# Editing a nanobody against a nucleotidyltransferase domain-containing protein

The target is a nucleotidyltransferase domain-containing protein from a Rhodospirillaceae bacterium.

Target sequence: MADVATTSEAGWHLPPHLAVGLSPTRIWGVEEAYRTTRRVLAGQPVRVWLFGSYAQGTVSRHSDIDIAVEAIGPVDRARLSDLIEALEDSNIPYYVDVVEVPASDTDYRAELEKTGIPWPID

Starting nanobody, numbered sequentially along the chain: QVQLQESGGGLVQAGDSLRLSCAASGRTFSIRVMGWFRQAPGKEREFVAGINWNDGSTHYADFVKGRFTISRDNVKNTVYLQMNSLKPEDTAVYYCAAAILSGPSISGRPYDYWGQGTQVTVSS

Predicted structure:
Amino acid sequence: MADVATTSEAGWHLPPHLAVGLSPTRIWGVEEAYRTTRRVLAGQPVRVWLFGSYAQGTVSRHSDIDIAVEAIGPVDRARLSDLIEALEDSNIPYYVDVVEVPASDTDYRAELEKTGIPWPID
Amino acid sequence: QVQLQESGGGLVQAGDSLRLSCAASGRTFSIRVMGWFRQAPGKEREFVAGINWNDGSTHYADFVKGRFTISRDNVKNTVYLQMNSLKPEDTAVYYCAAAILSGPSISGRPYDYWGQGTQVTVSS
């Protein structure tokens, strides 16, 4: 159906192989972090990845949800502050760390592209 | 917005200590990194020390060599720079800075907010 193909509301879910052994609360938490990020950064010229233990299948008791944001054009910095606020105010029961990808660190970007999971942002 | 106010600068003798403070106000919930920079006359502004807000991890420029310590008070949204064994080469305007996102490097990253600076002068 065109509605499924044209709406990114179902846009991203944690791949099943990475969800193995995770509680429903952890799966919900990472997917809620995605929904929050997509909502707040909609229309901004950014690329976003999930990285760290959730992207690598190594989640442990104390794992953070790690998100990387790269500006690919002029970004409204207030929207980035709004994202931090929205994640802090959410019902996600885990720390969500939002990392800015440095423009000058091409090795860091290459590692994200290799090991991270890109999040579709409209 | 975030506002940063430095205090604690002054004139001291070589070998003395000073403690700088930087109080953050405004939308401080968004701050993820705070740091100290300095600029001597005729030189570029340079990183001194930084602290990640979430886990308290710290980073120092090589010239610090254990003489300075950065610390934080999360309740007051304040960072401190304890400067010991001061040398005339440490004479500079010291600036507090804050960033709203985490980063893999504290020293080589953009900072979003800056204080007006506090003068530290170390006489021989």

All structures and binding outcomes here are computed predictions, and experiments might show something different.

1. What does N54Y/G103Y do to the starting binder? N54 in CDR2 hydrogen-bonds to target Y95, while G103 in CDR3 only grazes target V99 and E100. Prediction: binding strengthens, and this variant becomes the reference for further edits. Y54 rests against target Y95, and Y103 against target E100 and P102. The added ring surface probably outweighs a lost salt bridge between binder R109 and target E100.

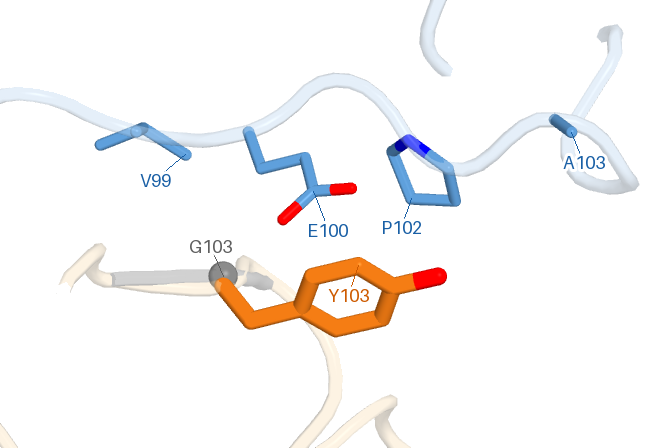
G103Y beside target V99, E100 and P102, with the old side chain gray, the new one orange and target residues blue. In every panel, a dashed line is a polar contact in that particular model; only those that persist from model to model count as bonds in the text.

2. How does Y103E/D112Y compare with the reference? Y103 lies against target E100 and P102, and D112 in CDR3 forms a salt bridge with target R77. Prediction: binding weakens greatly. No reliable bound arrangement emerges. A carboxylate near target E100 may be repelled, and tyrosine offers target R77 no opposite charge.

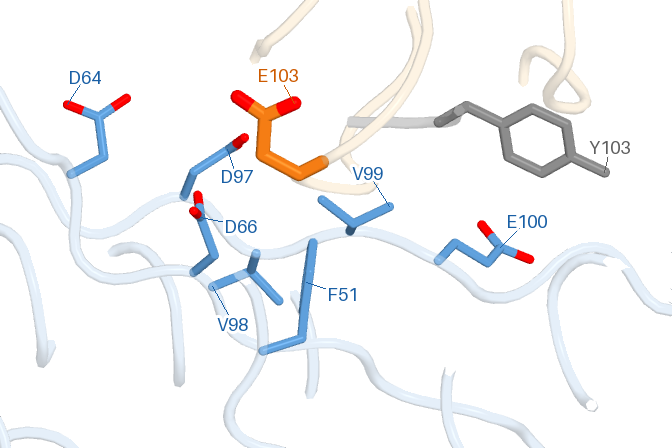
Y103E overlaid on the earlier pose, with target D64, D66, D97 and E100.

3. What follows from R27G/Y103V? R27 in CDR1 pairs with target E85, and Y103 covers target E100 and P102. Prediction: this is a far poorer binder. Its placement is uncertain, plausibly because a salt bridge and a broad ring disappear together.

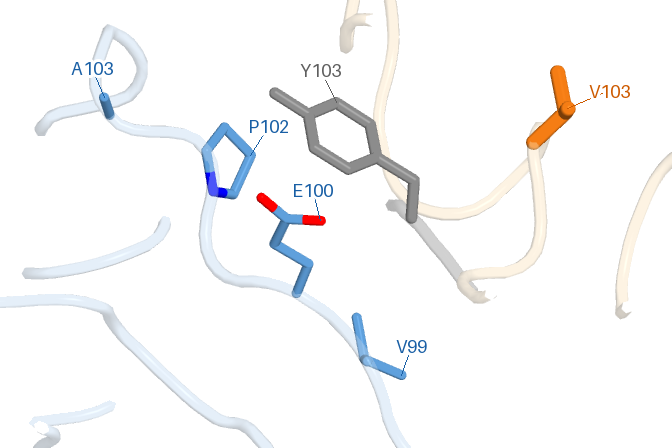
Y103V overlaid on the earlier pose, with target V99, E100 and P102.

4. What about I100F/L101N in CDR3? I100 touches target L80 and S81, while L101 nestles against target I84, V98 and E100. Prediction: the pair sharply weakens binding. The complex is unresolved. Phenylalanine may crowd its site, and polar asparagine seems ill suited to largely nonpolar neighbours.

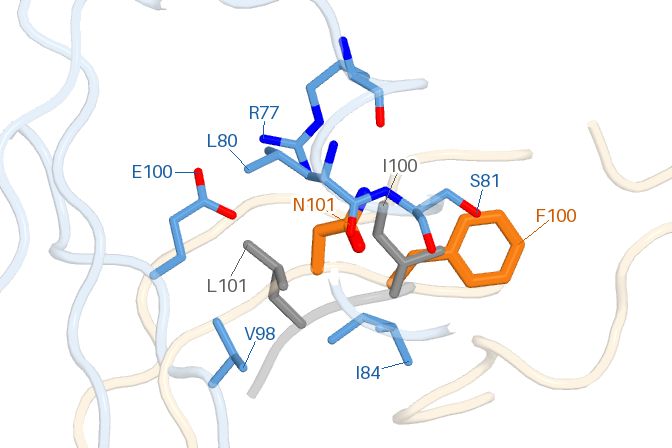
I100F/L101N overlaid on the earlier pose, with target L80, S81, I84 and V98.

5. How does Y54A/Y103F/P110K fare? Y54 meets target Y95, Y103 meets target E100 and P102, and P110 in CDR3 brushes target E100. Prediction: binding is much weaker. No dependable contacts are available to explain it. Alanine removes packing surface, but the lost hydroxyl or a looser loop could also matter.

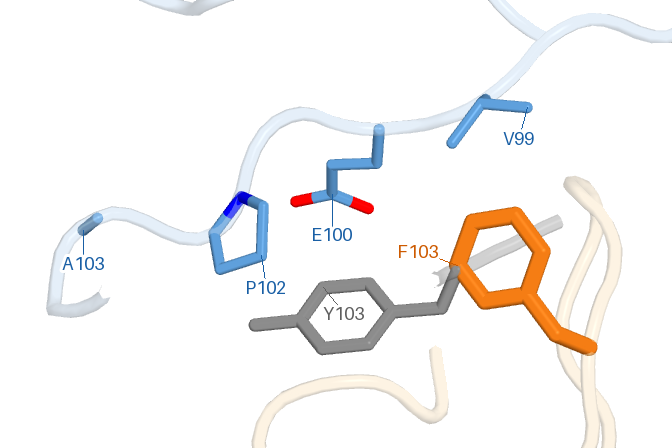
Y103F overlaid on the earlier pose, with target E100, P102 and A103.

6. What happens with Y54E/I100D/L101I? Y54 contacts target Y95, while I100 and L101 cover the patch around target L80, I84 and V98. Prediction: the variant is a far poorer binder. It finds no convincing fit, perhaps because burying new carboxylates is costly; isoleucine's different branching may add strain.

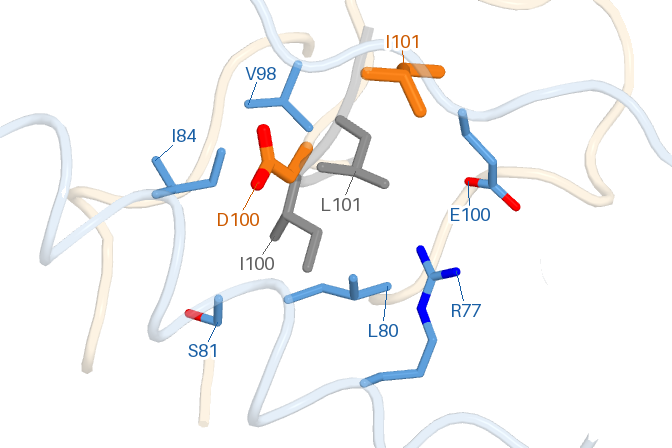
I100D/L101I overlaid on the earlier pose, with target L80, I84 and V98.

7. What does Y54F/Y103V do? Y54 leans on target Y95, and Y103 on target E100 and P102. Prediction: binding weakens substantially. The bound geometry is unclear. Valine may be too short to replace a ring, though losing the hydroxyl of Y54 could contribute.

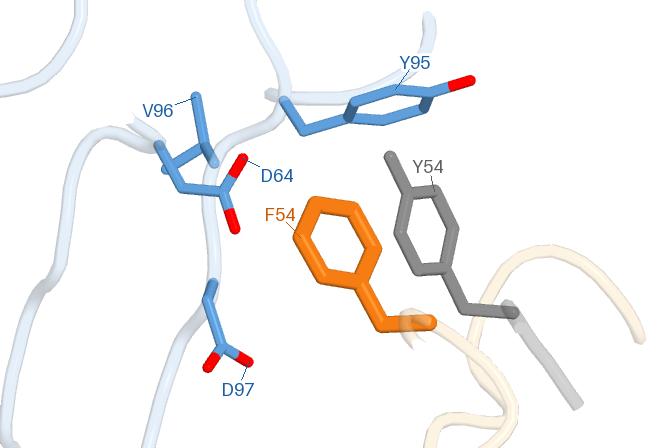
Y54F with target D64, Y95 and D97.

8. How does Y103F/P104A/D112S compare? In CDR3, Y103 touches target E100 and P102, P104 touches target P102 and Y108, and D112 pairs with target R77. Prediction: this is a much poorer binder. It cannot be placed reliably. Keeping a ring at position 103 appears insufficient when the hydroxyl, proline's rigidity and a charge pair all go.

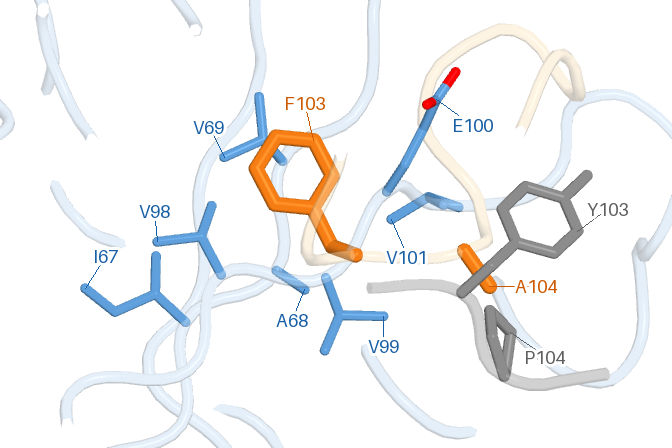
Y103F/P104A overlaid on the earlier pose, with target V98, V99, E100 and V101.

9. What follows from F29R/Y54R? F29 in CDR1 lies against target E85, and Y54 against target Y95. Prediction: binding strengthens greatly, making this the new reference. R29 forms a salt bridge with target D89, and R54 forms one with target D64 while still touching target Y95. Binder S30 gains contact with target S81. Both arginines probably suit this acidic surface, though their contributions are not separated.

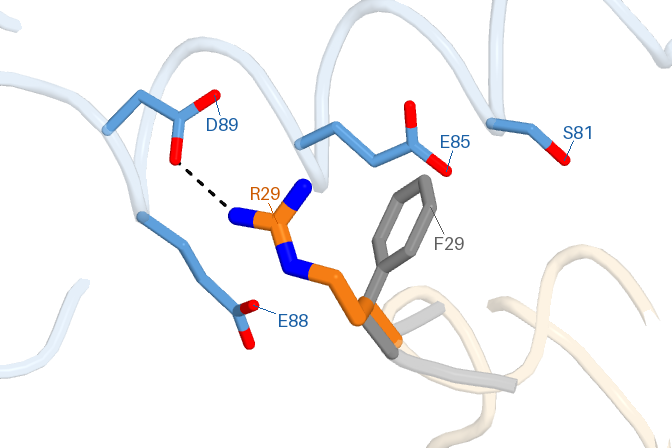
F29R with target E85, E88 and D89.

10. What about S30G/R54N/D112A? S30 in CDR1 touches target S81 and I84, R54 engages target D64 and Y95, and D112 pairs with target R77. Prediction: together they severely weaken binding. No trustworthy complex results, likely reflecting the removal of charge pairs along with serine's contacts.

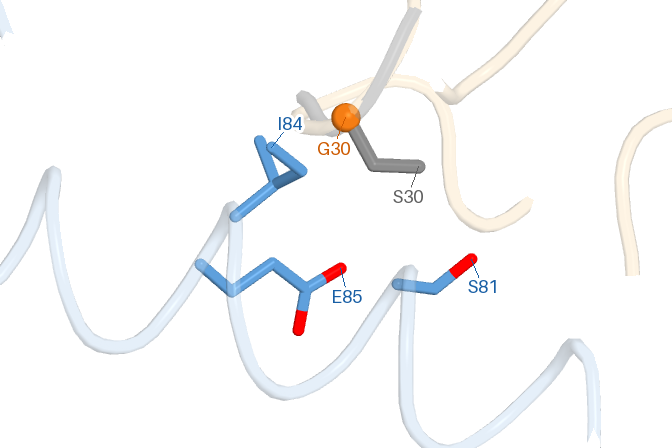
S30G overlaid on the earlier pose, with target S81, I84 and E85.

11. How does R32K/R54Y/S102D fare? R32 in CDR1 pairs with target E88 and hydrogen-bonds to target Y95; R54 engages target D64 and Y95. S102 in CDR3 hydrogen-bonds to target D97, touches target V99 and bonds backbone to backbone with target V98 and E100. Prediction: this is a better binder and becomes the reference. K32 keeps the hydrogen bond but switches its salt bridge to target D97, while Y54 retains only target Y95. D102 preserves the backbone bonds, yet sits near the like charge of target D97. Lysine may offset that repulsion, but the contacts do not clearly explain the gain.

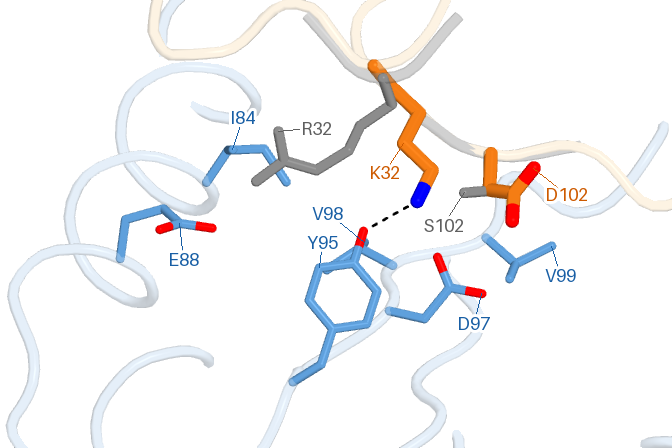
R32K/S102D with target E88, Y95, D97 and V99.

12. What does R29F/S30I do? R29 pairs with target D89, while S30 hydrogen-bonds to target S81 and touches target I84. Prediction: binding weakens. F29 rests on target E85 and I30 on target I84; binder I100 gains packing against target S81 as binder R27 loses it. Nonpolar contact apparently fails to repay the lost salt bridge and hydrogen bond.

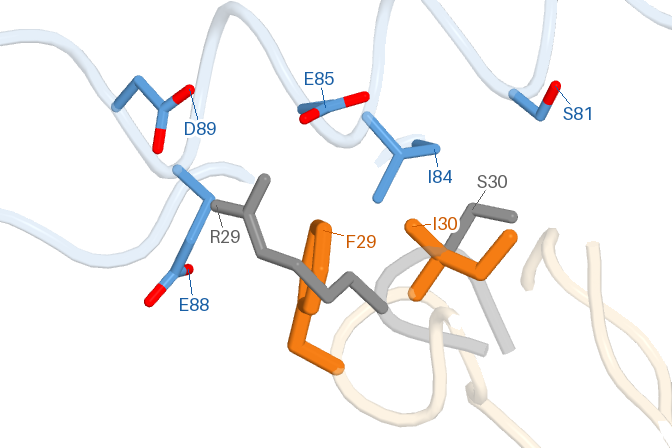
R29F/S30I with target S81, I84, E85 and D89.

13. What happens with I100L/D102Y/P104I? I100 touches target L80, D102 runs along the target strand from D97 to E100, and P104 meets target V99, P102 and Y108. Prediction: the result is a far poorer binder. Its position is unresolved. A bulky tyrosine and the loss of proline may disturb the loop's backbone pairing.

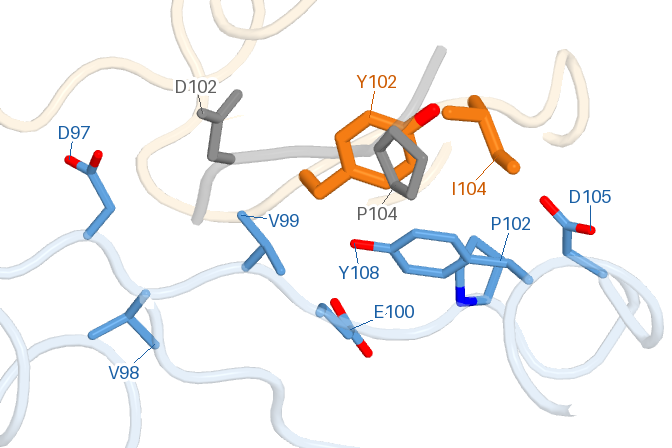
D102Y/P104I with target D97, V99, P102 and Y108.

14. How does L101T/Y113W compare? L101 sits against target I84, V98 and E100, while Y113 in CDR3 skims target S81. Prediction: binding weakens greatly. T101 keeps contact with target V98 and hydrogen-bonds to target E100 but loses target I84; W113 remains marginal. Binder R27, R29 and S30 gain interactions with target E85, while S30 loses its hydrogen bond to target S81 and its contact with target I84. Uncovering that isoleucine is a plausible cost.

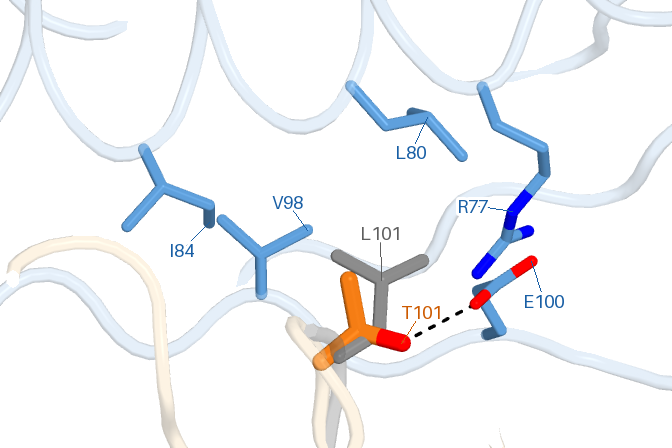
L101T with target I84, V98 and E100.

15. What about R27H/S30D? R27 forms salt bridges with target D82 and E85, hydrogen-bonds to the target A78 backbone and touches target S81. S30 contacts target S81 and I84. Prediction: this variant is a much poorer binder. No clear binding mode emerges. Histidine is shorter and mostly neutral, and aspartate is probably repelled by the acidic helix.

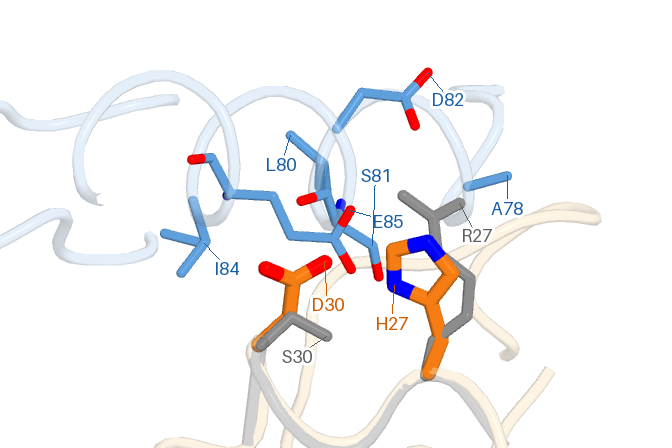
R27H/S30D overlaid on the earlier pose, with target A78, S81, D82 and E85.

16. What follows from R27K/Y54I/Y113R? R27 engages target A78, S81, D82 and E85, Y54 rests on target Y95, and Y113 grazes target S81. Prediction: these edits sharply weaken binding. K27 touches target E85 and pairs with target D89, I54 makes no lasting contact, and R113 hydrogen-bonds to target S81. Binder I100 and L101 gain helix contacts, but binder S30 loses its own. Charge alone may not reproduce arginine's network, and the missing ring could also hurt.

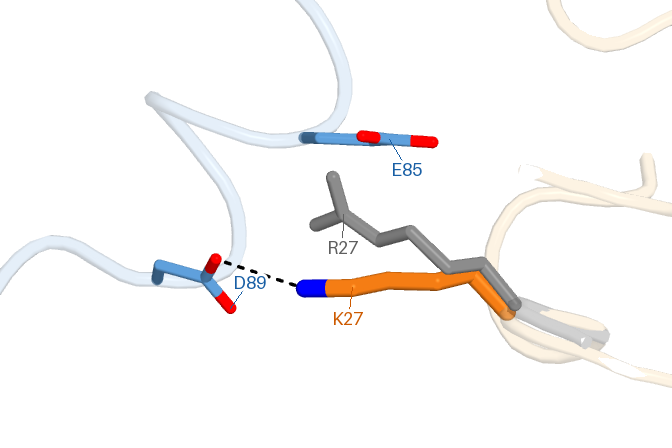
R27K with target E85 and D89, the earlier binder overlaid on the new pose.

Variant 11 is the best overall and a far better predicted binder than the start. It carries F29R/R32K/N54Y/S102D/G103Y.

Final sequence: QVQLQESGGGLVQAGDSLRLSCAASGRTRSIKVMGWFRQAPGKEREFVAGINWYDGSTHYADFVKGRFTISRDNVKNTVYLQMNSLKPEDTAVYYCAAAILDYPSISGRPYDYWGQGTQVTVSS

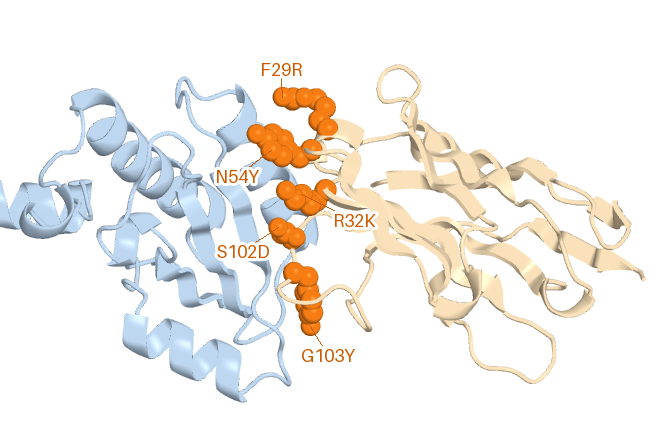
The final complex, with the target pale blue, the binder pale orange and side chains that differ from the start as orange spheres.

Against this target, the predictions favor a positively charged CDR1: arginines at binder positions 27 and 29 facing target D82, E85 and D89, and lysine at 32 beside target D97. Small, polar S30 suits target S81. At binder position 54, both tyrosine and arginine appear in improved designs, lying against target Y95.

In CDR3, they favor aliphatic I100 and L101 over target L80, I84 and V98, and serine or aspartate at 102, whose backbone pairs with the target strand. Aromatic Y103 and rigid P104 gather around target P102, while acidic D112 meets target R77.

The predictions discourage polar replacements at binder positions 100 and 101, stripping positive charge from CDR1, and replacing S30, Y103, P104 or D112. Every variant combines edits, so each of these preferences is an inference.